# Fitting a nanobody to a DUF1266 protein

How does a binder grip a surface that mixes oily side chains, exposed backbone and acidic groups? Nonpolar surfaces must fit closely, while polar groups that lose their water need new partners. This is the problem posed by a site of helices and loops on the target, a DUF1266 domain-containing protein from Pseudoalteromonas.

Target sequence: MHNQSEVPCVVADDATLSSEQKLWLISLSGHLSMQNGYSLNTLKHHNKNYTDESVANGNLSILGNAYGVTTKEELIETLNVFYNTSNSQVFMSCMAELTRNDLLARYYIENKSTAYQNTPIGIMSDWAGIHKFSLARCGIRAFDIGRYAFLCRCGVSVNFLTEEEAWHYLKPIGKLAQTLFISWQEYATSYVVGRCIWQKITTQETYSEPNPDFNFSHDLFEKINDTAATLQSILADDEHPWCQLDWEMDF

Starting nanobody sequence: QVQLVESGGGMVQPGGSLRLSCAASGFLFEYINMSWVRRAPGKGPEWVSTIYANDGATYYADSVKGRFTISRDNAKNTLYLQMNSLKPEDTALYYCARVNNAGFFGRRYTHWGQGTQVTVSS

Computed backbone of the complex, before any changes:
Amino acid sequence: MHNQSEVPCVVADDATLSSEQKLWLISLSGHLSMQNGYSLNTLKHHNKNYTDESVANGNLSILGNAYGVTTKEELIETLNVFYNTSNSQVFMSCMAELTRNDLLARYYIENKSTAYQNTPIGIMSDWAGIHKFSLARCGIRAFDIGRYAFLCRCGVSVNFLTEEEAWHYLKPIGKLAQTLFISWQEYATSYVVGRCIWQKITTQETYSEPNPDFNFSHDLFEKINDTAATLQSILADDEHPWCQLDWEMDF
Amino acid sequence: QVQLVESGGGMVQPGGSLRLSCAASGFLFEYINMSWVRRAPGKGPEWVSTIYANDGATYYADSVKGRFTISRDNAKNTLYLQMNSLKPEDTALYYCARVNNAGFFGRRYTHWGQGTQVTVSS
Repeated sequence: MHNQSEVPCVVADDATLSSEQKLWLISLSGHLSMQNGYSLNTLKHHNKNYTDESVANGNLSILGNAYGVTTKEELIETLNVFYNTSNSQVFMSCMAELTRNDLLARYYIENKSTAYQNTPIGIMSDWAGIHKFSLARCGIRAFDIGRYAFLCRCGVSVNFLTEEEAWHYLKPIGKLAQTLFISWQEYATSYVVGRCIWQKITTQETYSEPNPDFNFSHDLFEKINDTAATLQSILADDEHPWCQLDWEMDF
Repeated sequence: QVQLVESGGGMVQPGGSLRLSCAASGFLFEYINMSWVRRAPGKGPEWVSTIYANDGATYYADSVKGRFTISRDNAKNTLYLQMNSLKPEDTALYYCARVNNAGFFGRRYTHWGQGTQVTVSS
């Protein structure tokens, strides 16, 4: 950066965020953090079973394999994509079609082929139909928001972001989440449904030959079950931030 | 600064073989899933093969399965496509591409090379 010896950070984001505000922002990554065994008590990813170096190397692998990110610039680009998310717009479009006319019935009649039902649009339409009342406002945006928060923390762990930079990115996503959702329960539903859709789509894509009939269903069931069990673990822990923190937080 | 440079294309008779290479730079190649994609004259892009970074798993389009082999050498930052039993319908401009799975709508190719021409004719 620039000249290392001249300018301290002028914006003291640490001075403007309380410990509770920081925990709230970190907790947006709560589901994914639990799946990876990462504490929510620190911005940097920490797992008691691994050294910091091992966590950093694992985060480089996650960034590359799952997100196609290997540089700071690519990380920032990905954060921008998740902030603006087109995935939720497609979900909302599917939902609008199902609401406008008996599209669900028409969908099944026109798409009697199992192959269509396993396309990304087919999968998205099925889940939009199931959740059209519970996710009518915000769709599956929490899946992108939760991943955004997790990626900010990955960025700190692999030294792509300073802590100050990470708070700079986290504060806007927290404000966005508060605009879109009214409770941790609504956020959680949006996240889990989005993750399940993603799991079904990506599971379908990993088979060498498309065969919708067999091991796919069992593999998908285990992935969906794990997503649900993670949420149950969160909600069963009275001390988890999703259970302790008020959704309304002043930023 | 992501750069992907394909090479190894050329003219070959039906039944022949070619080995394509893709030299990668400007990113941590060993962490990125990679694909070969081809574009035949007058047609849109067609996925050929993908190799995953985490477990080395490989996937192939039905039209090339059994004839083509994708591989990678992370020490040399190089992706390969061994093409055997070539057919006239394999004639295309072949690209290597970086892939991610974060989106919902299939394989998303984030960066492409310039391509290398493969021509199969008698």

All structures and outcomes here are computed predictions, untested by experiment. Numbering is sequential along each chain and follows no antibody scheme. Each step changes the running best, mostly in its binding loops, CDR1, CDR2 and CDR3.

## Hydrogen bonds to the target backbone

What comes of changing asparagine 33 to histidine and glycine 106 to glutamate? Asn33 hydrogen-bonds to the backbone of target Asn65, and the Gly106 backbone to target Glu205.

The modelled interaction gets stronger, and both changes are kept. His33 preserves the bond and also rests against target Asn65, while Glu106 finds no lasting partner. The ring's added packing may outweigh the lost bonds to Glu205, though neither change is tested alone.

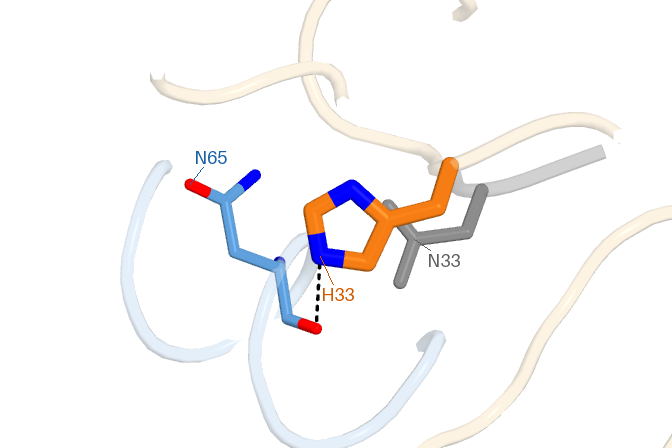
Asparagine 33 to histidine beside target Asn65, with the old side chain gray, the new one orange and the target blue. These views use one predicted model apiece and draw its polar contacts as dashes; the discussion ignores those that don't recur across predictions.

How does the design respond to arginine 98 to glycine with asparagine 100 to glutamate? Arg98 forms a salt bridge with target Glu74 and bonds to the target backbone at Gly68, as Asn100 does at Tyr67.

The modelled interaction becomes far weaker, and no reliable binding arrangement emerges. Removing a positive charge and adding a negative one near an acidic residue is a plausible cause.

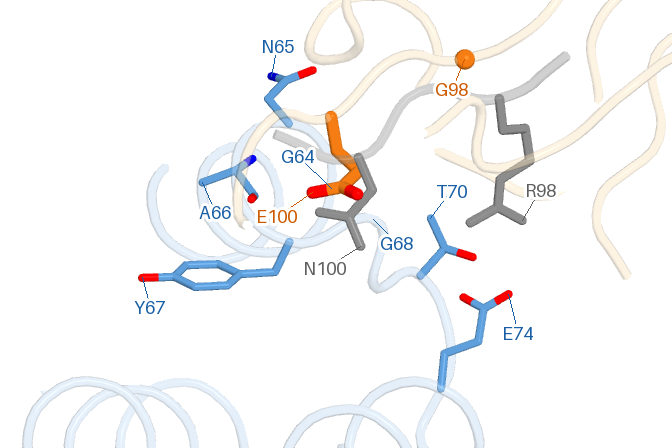
Arginine 98 to glycine and asparagine 100 to glutamate, with target Tyr67, Gly68 and Glu74.

What about alanine 53 to glycine and arginine 107 to lysine? Ala53 only grazes target Asn65, and Arg107 has no consistent contact.

This gives a much weaker modelled interaction, with the binder's placement uncertain. The old contacts do not explain so large a loss.

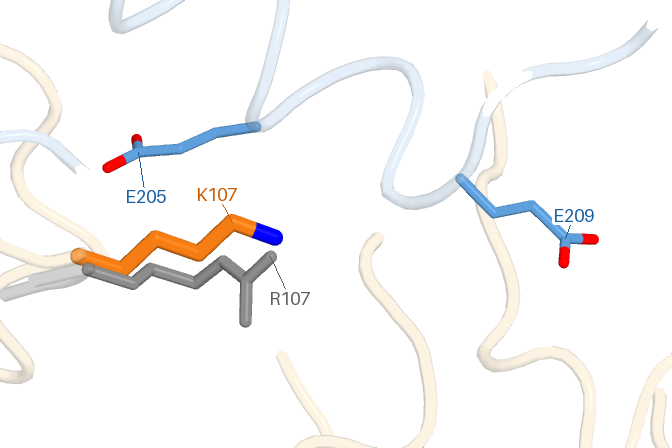
Arginine 107 to lysine, with target Glu205 and Glu209.

## The aromatic contacts

What follows from tyrosine 31 to phenylalanine, tyrosine 59 to glutamate and arginine 98 to lysine? Tyr31 lies against target Leu60 and Ser61 and shares a backbone bond with Asn65. Tyr59 touches target Asn211, and Arg98 holds target Gly68 and Glu74.

The modelled interaction weakens. Phe31 and Lys98 retain their predecessors' contacts, but Glu59 has none. That lost packing may matter, as may subtler differences at the other two positions.

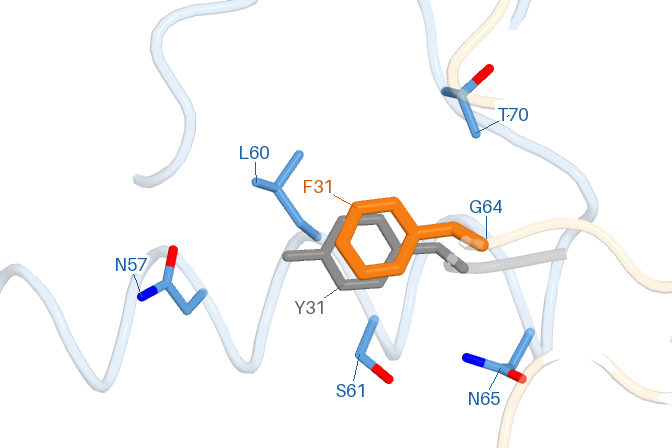
Tyrosine 31 to phenylalanine, with target Leu60, Ser61 and Asn65.

How does CDR3 take alanine 102 to glutamine, phenylalanine 104 to methionine and phenylalanine 105 to isoleucine? Ala102 touches target Tyr67, and its backbone bonds to Ala66 and Arg147. Phe104 sits among target Asn87, Met124, Ile140, Phe143, Ile197, Trp198 and Ile201. Phe105 covers target Val90, Pro120, Ile121 and Met124.

The result is a weaker modelled interaction. Gln102 adds packing and a bond to target Arg147, but Met104 misses target Met124, Ile140 and Ile201, and Ile105 misses Ile121. The replacements probably fill this hydrophobic region less well than the rings.

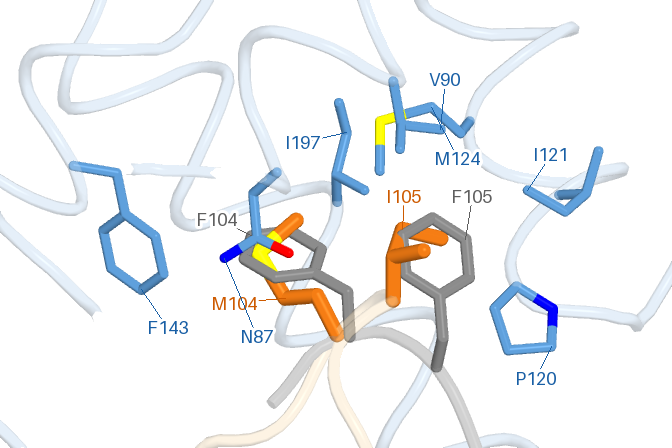
Phenylalanine 104 to methionine and phenylalanine 105 to isoleucine, with target Val90, Met124 and Phe143.

## The rim and the target's loops

What is the effect of leucine 28 to threonine and tyrosine 52 to arginine? Leu28 meets target Thr70 through packing and a backbone bond, while Tyr52 just brushes target Thr206.

The pair strengthens the modelled interaction and joins the running best. Thr28 still touches Thr70, without the bond. Arg52 lies against target Pro212 and bonds to its backbone, and binder His33, Tyr59 and Asn101 gain contacts along the same loop. Closer engagement of that loop likely helps.

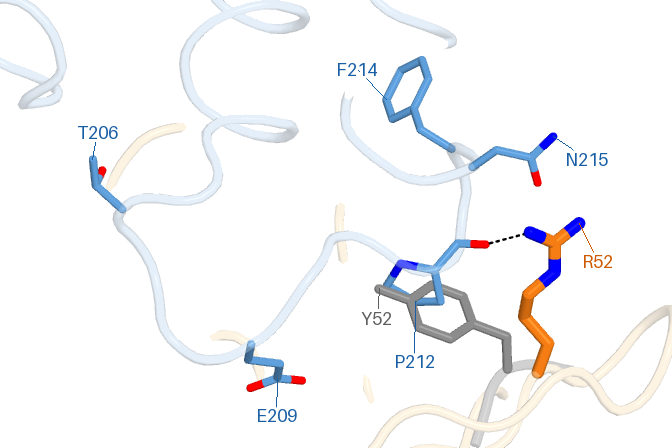
Tyrosine 52 to arginine, with target Thr206, Glu209 and Pro212.

Where do threonine 28 to leucine, glutamate 106 to phenylalanine and arginine 108 to threonine lead? Thr28 touches target Thr70, Glu106 has no steady partner, and Arg108 leans on target Glu209.

They leave the modelled interaction weaker. Leu28 regains its backbone bond, but neither Phe106 nor Thr108 holds the target. Losing a positive side chain beside Glu209 may contribute.

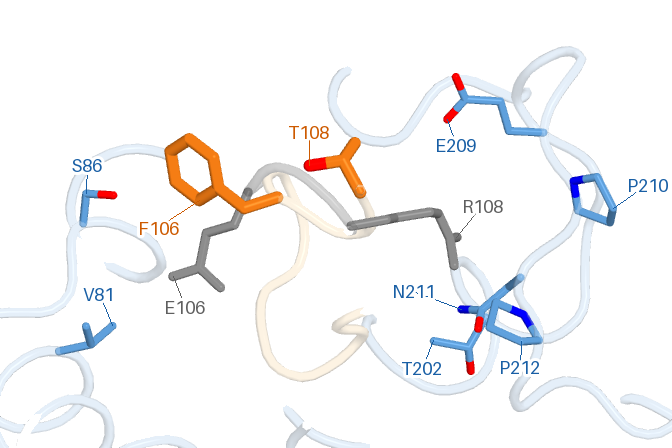
Glutamate 106 to phenylalanine and arginine 108 to threonine, with target Val81, Glu209 and Pro212.

What happens with tyrosine 31 to alanine and glycine 103 to phenylalanine? Tyr31 covers target Leu60 and Ser61 and bonds to Asn65, while Gly103 skims target Trp198 and Thr202.

The modelled interaction loses strength. Phe103 reaches target Val81 and Phe82, but Ala31 keeps only a backbone bond to Asn65. The new packing may not repay the loss of the tyrosine ring.

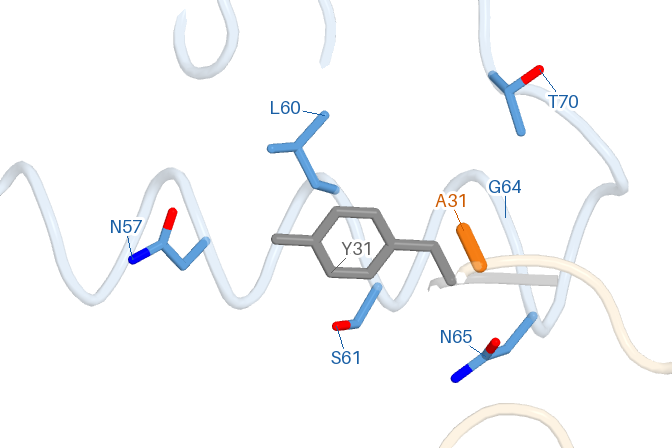
Tyrosine 31 to alanine, with target Leu60, Ser61 and Asn65.

## CDR3 against the helices

How do asparagine 100 to leucine, alanine 102 to glycine and arginine 108 to isoleucine fare? Asn100 lightly touches target residues 66 to 68. Ala102 nestles against target Tyr67 and Phe82 with a backbone bond to Arg147, and Arg108 meets target Glu209.

The modelled interaction is far weaker, with no dependable placement. Glycine removes a packing methyl group and may loosen the loop, though losing two polar side chains could also matter.

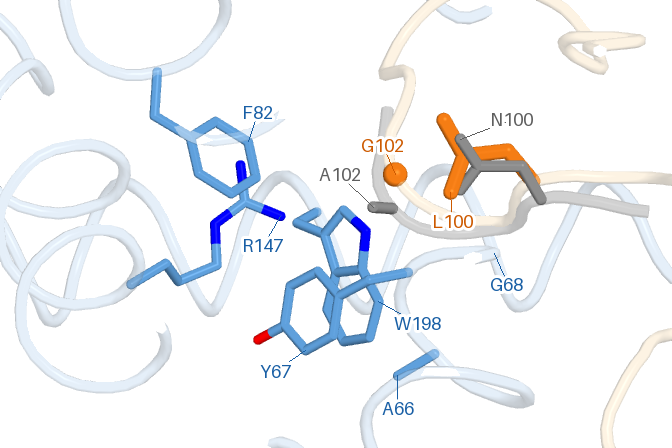
Alanine 102 to glycine and asparagine 100 to leucine, with target Tyr67, Phe82 and Arg147.

And histidine 33 to isoleucine, asparagine 54 to leucine and alanine 102 to tyrosine? His33 contacts target Asn65, Pro212 and Asp213, Asn54 grazes Asn65, and Ala102 sits as just described.

Here the modelled interaction weakens sharply. Tyr102 makes broad contact, including target Thr78 and Val81, and Leu54 remains marginal. Ile33 touches Asn65 but cannot supply histidine's hydrogen bonds. Their loss, or strain from housing the tyrosine, may outweigh the added packing.

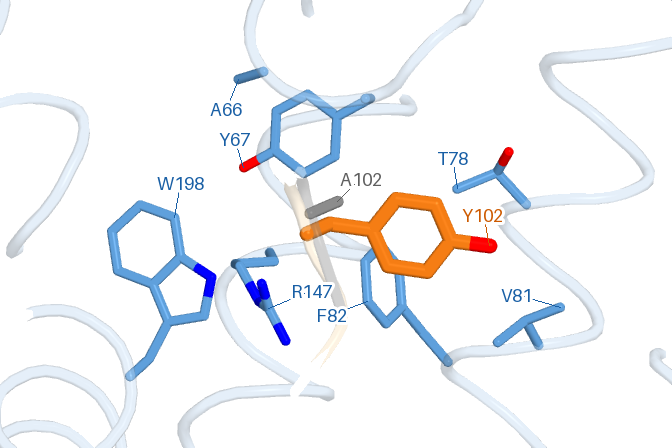
Alanine 102 to tyrosine, with target Tyr67, Thr78, Val81 and Phe82.

What results from asparagine 101 to methionine, phenylalanine 105 to tyrosine and tyrosine 109 to phenylalanine? Asn101 contacts target residues 211 to 213, and its backbone bonds to Trp198. Phe105 covers the patch around target Pro120, and Tyr109 bonds to target Glu209.

A stronger modelled interaction follows, so all three changes are carried forward. The binder shifts and gives up packing on target Pro210 and Pro212. Met101 keeps the backbone bond and settles against target Ala66 and Thr202, Tyr105 touches only Pro120, and Phe109 has no steady partner. Methionine's flexible, nonpolar chain may suit the new position, but its share of the gain is unknown.

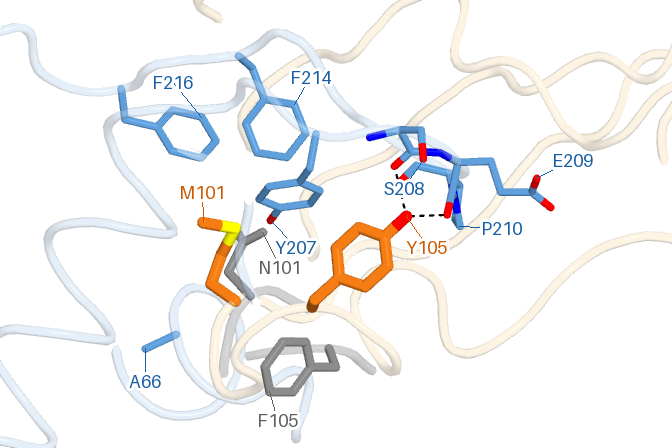
Asparagine 101 to methionine and phenylalanine 105 to tyrosine, with target Ala66, Tyr207 and Glu209.

What do tyrosine 31 to asparagine and alanine 102 to glycine do? Tyr31 still meets target Leu60, Ser61 and Asn65, while Ala102 contacts target Ala66, Tyr67 and Arg147.

They make the modelled interaction much weaker, and the binder cannot be placed with confidence. Both changes strip away nonpolar surface, which may unsettle two loops at once.

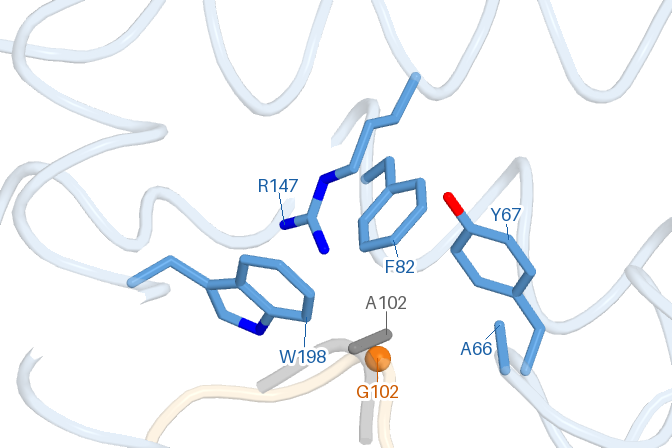
Alanine 102 to glycine, with target Ala66, Tyr67 and Arg147.

How about tyrosine 105 to tryptophan and phenylalanine 109 to histidine? Tyr105 rests on target Pro120, and Phe109 holds nothing consistently.

The modelled interaction is essentially unchanged, and the running best stays. Trp105 spreads over target Val90, Pro120, Ile121 and Met124, while His109 remains unengaged. This patch seems to accept different aromatic rings without rewarding wider coverage.

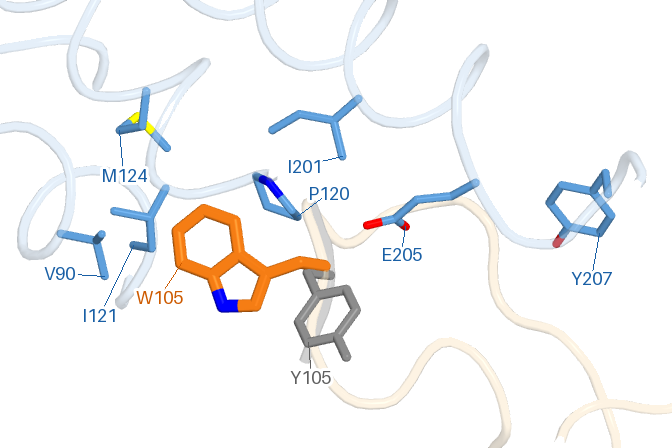
Tyrosine 105 to tryptophan, with target Val90, Pro120, Ile121 and Met124.

What comes of isoleucine 32 to proline, threonine 50 to tryptophan and phenylalanine 104 to valine? Ile32 lies on target Gly64, Gly68 and Thr70, Thr50 has no regular contact, and Phe104 fills its hydrophobic pocket.

The modelled interaction gets far weaker, leaving no trustworthy arrangement. Valine is probably too short for the pocket, although proline may also distort CDR1 and tryptophan may crowd its neighbours.

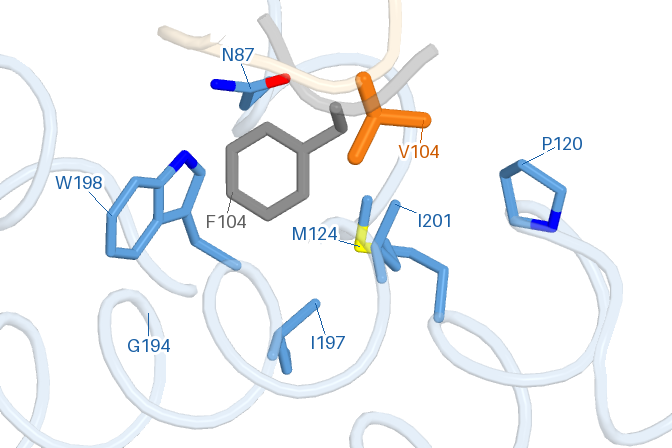
Phenylalanine 104 to valine, with target Met124, Ile197, Trp198 and Ile201.

How does the loop respond to methionine 101 to phenylalanine, alanine 102 to aspartate and glycine 103 to tyrosine? Met101 contacts target Ala66, Trp198 and Thr202, Ala102 holds target Ala66, Tyr67 and Arg147, and Gly103 brushes Trp198.

The modelled interaction weakens greatly. The binder shifts, with Phe101 on target Pro212 and Asp213 and Tyr103 on target Val81. Asp102 lacks alanine's backbone bonds, suggesting that a carboxylate fits poorly here despite the nearby target Arg147.

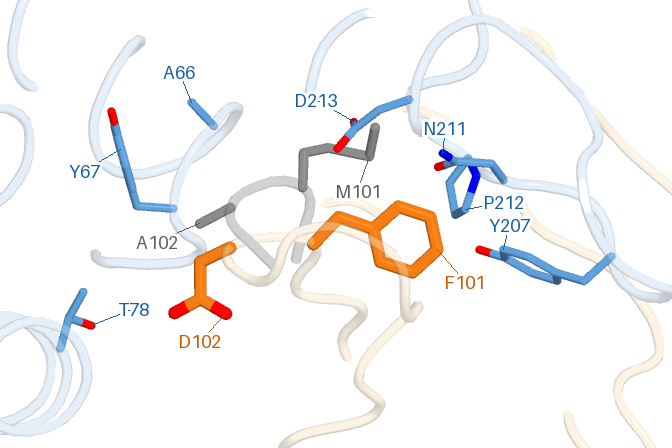
Methionine 101 to phenylalanine and alanine 102 to aspartate, with target Ala66, Tyr67 and Pro212.

## CDR1 and the salt bridge

What happens with tyrosine 31 to leucine, tyrosine 59 to threonine and arginine 98 to lysine? Tyr31 meets target Leu60, Ser61 and Asn65, Tyr59 now lacks a steady partner, and Arg98 holds target Gly68 and Glu74.

The modelled interaction comes out weaker. Leu31 trades target Ser61 for Thr70, Thr59 stays unengaged, and Lys98 keeps both links. Leucine may be a poor substitute for a flat ring, or lysine for arginine's broader charged group, but the contacts do not settle it.

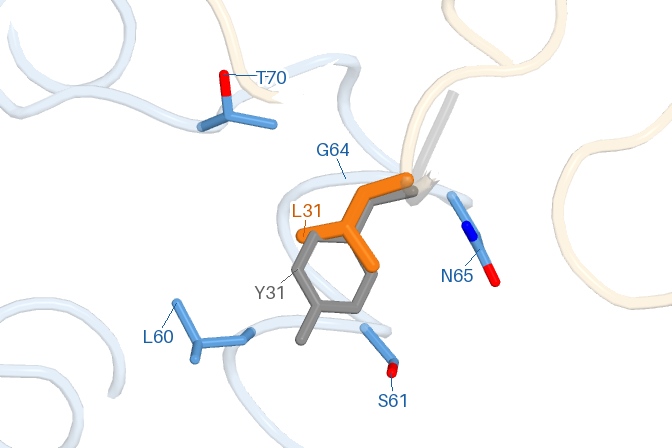
Tyrosine 31 to leucine, with target Leu60, Ser61 and Thr70.

## The whole interface

The best design overall comes from the eleventh step and carries His33, Glu106, Thr28, Arg52, Met101, Tyr105 and Phe109. Its modelled interaction is far stronger than that of the starting design, and its interface is predicted with moderate confidence.

Final nanobody sequence: QVQLVESGGGMVQPGGSLRLSCAASGFTFEYIHMSWVRRAPGKGPEWVSTIRANDGATYYADSVKGRFTISRDNAKNTLYLQMNSLKPEDTALYYCARVNMAGFYERRFTHWGQGTQVTVSS

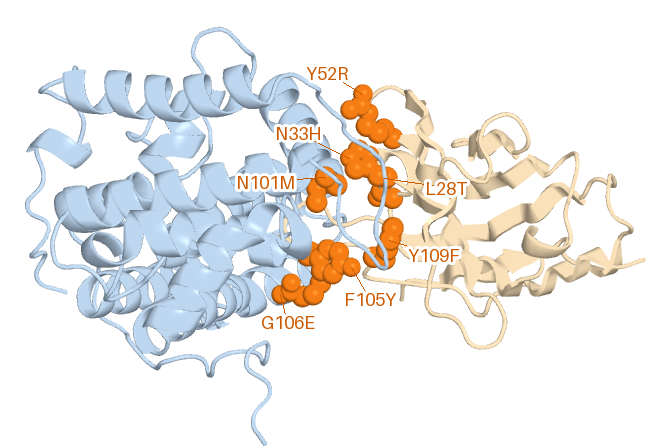
The final complex, with the target pale blue, the binder pale orange and side chains that differ from the start as orange spheres.

Because every step combines changes, preferences at single positions are inferences. In the binder's CDR3, the predictions favor phenylalanine at 104 for the hydrophobic pocket, an aromatic ring at 105 and methionine at 101. They favor alanine at 102, compact and bonded through its backbone, with Asn100 reaching the target backbone and Arg98 paired with target Glu74.

In CDR1, they favor Tyr31, Ile32 and His33, which combine packing with hydrogen bonds around target Asn65. Binder Arg52, Glu106 and Phe109 arrive with predicted gains but hold no steady contact in the final model.

The predictions argue against shrinking binder residues 31 or 104, replacing Arg98 even with lysine, or putting glycine, a charge or a bulky group at 102. They favor keeping these central contacts intact over adding new ones at their expense.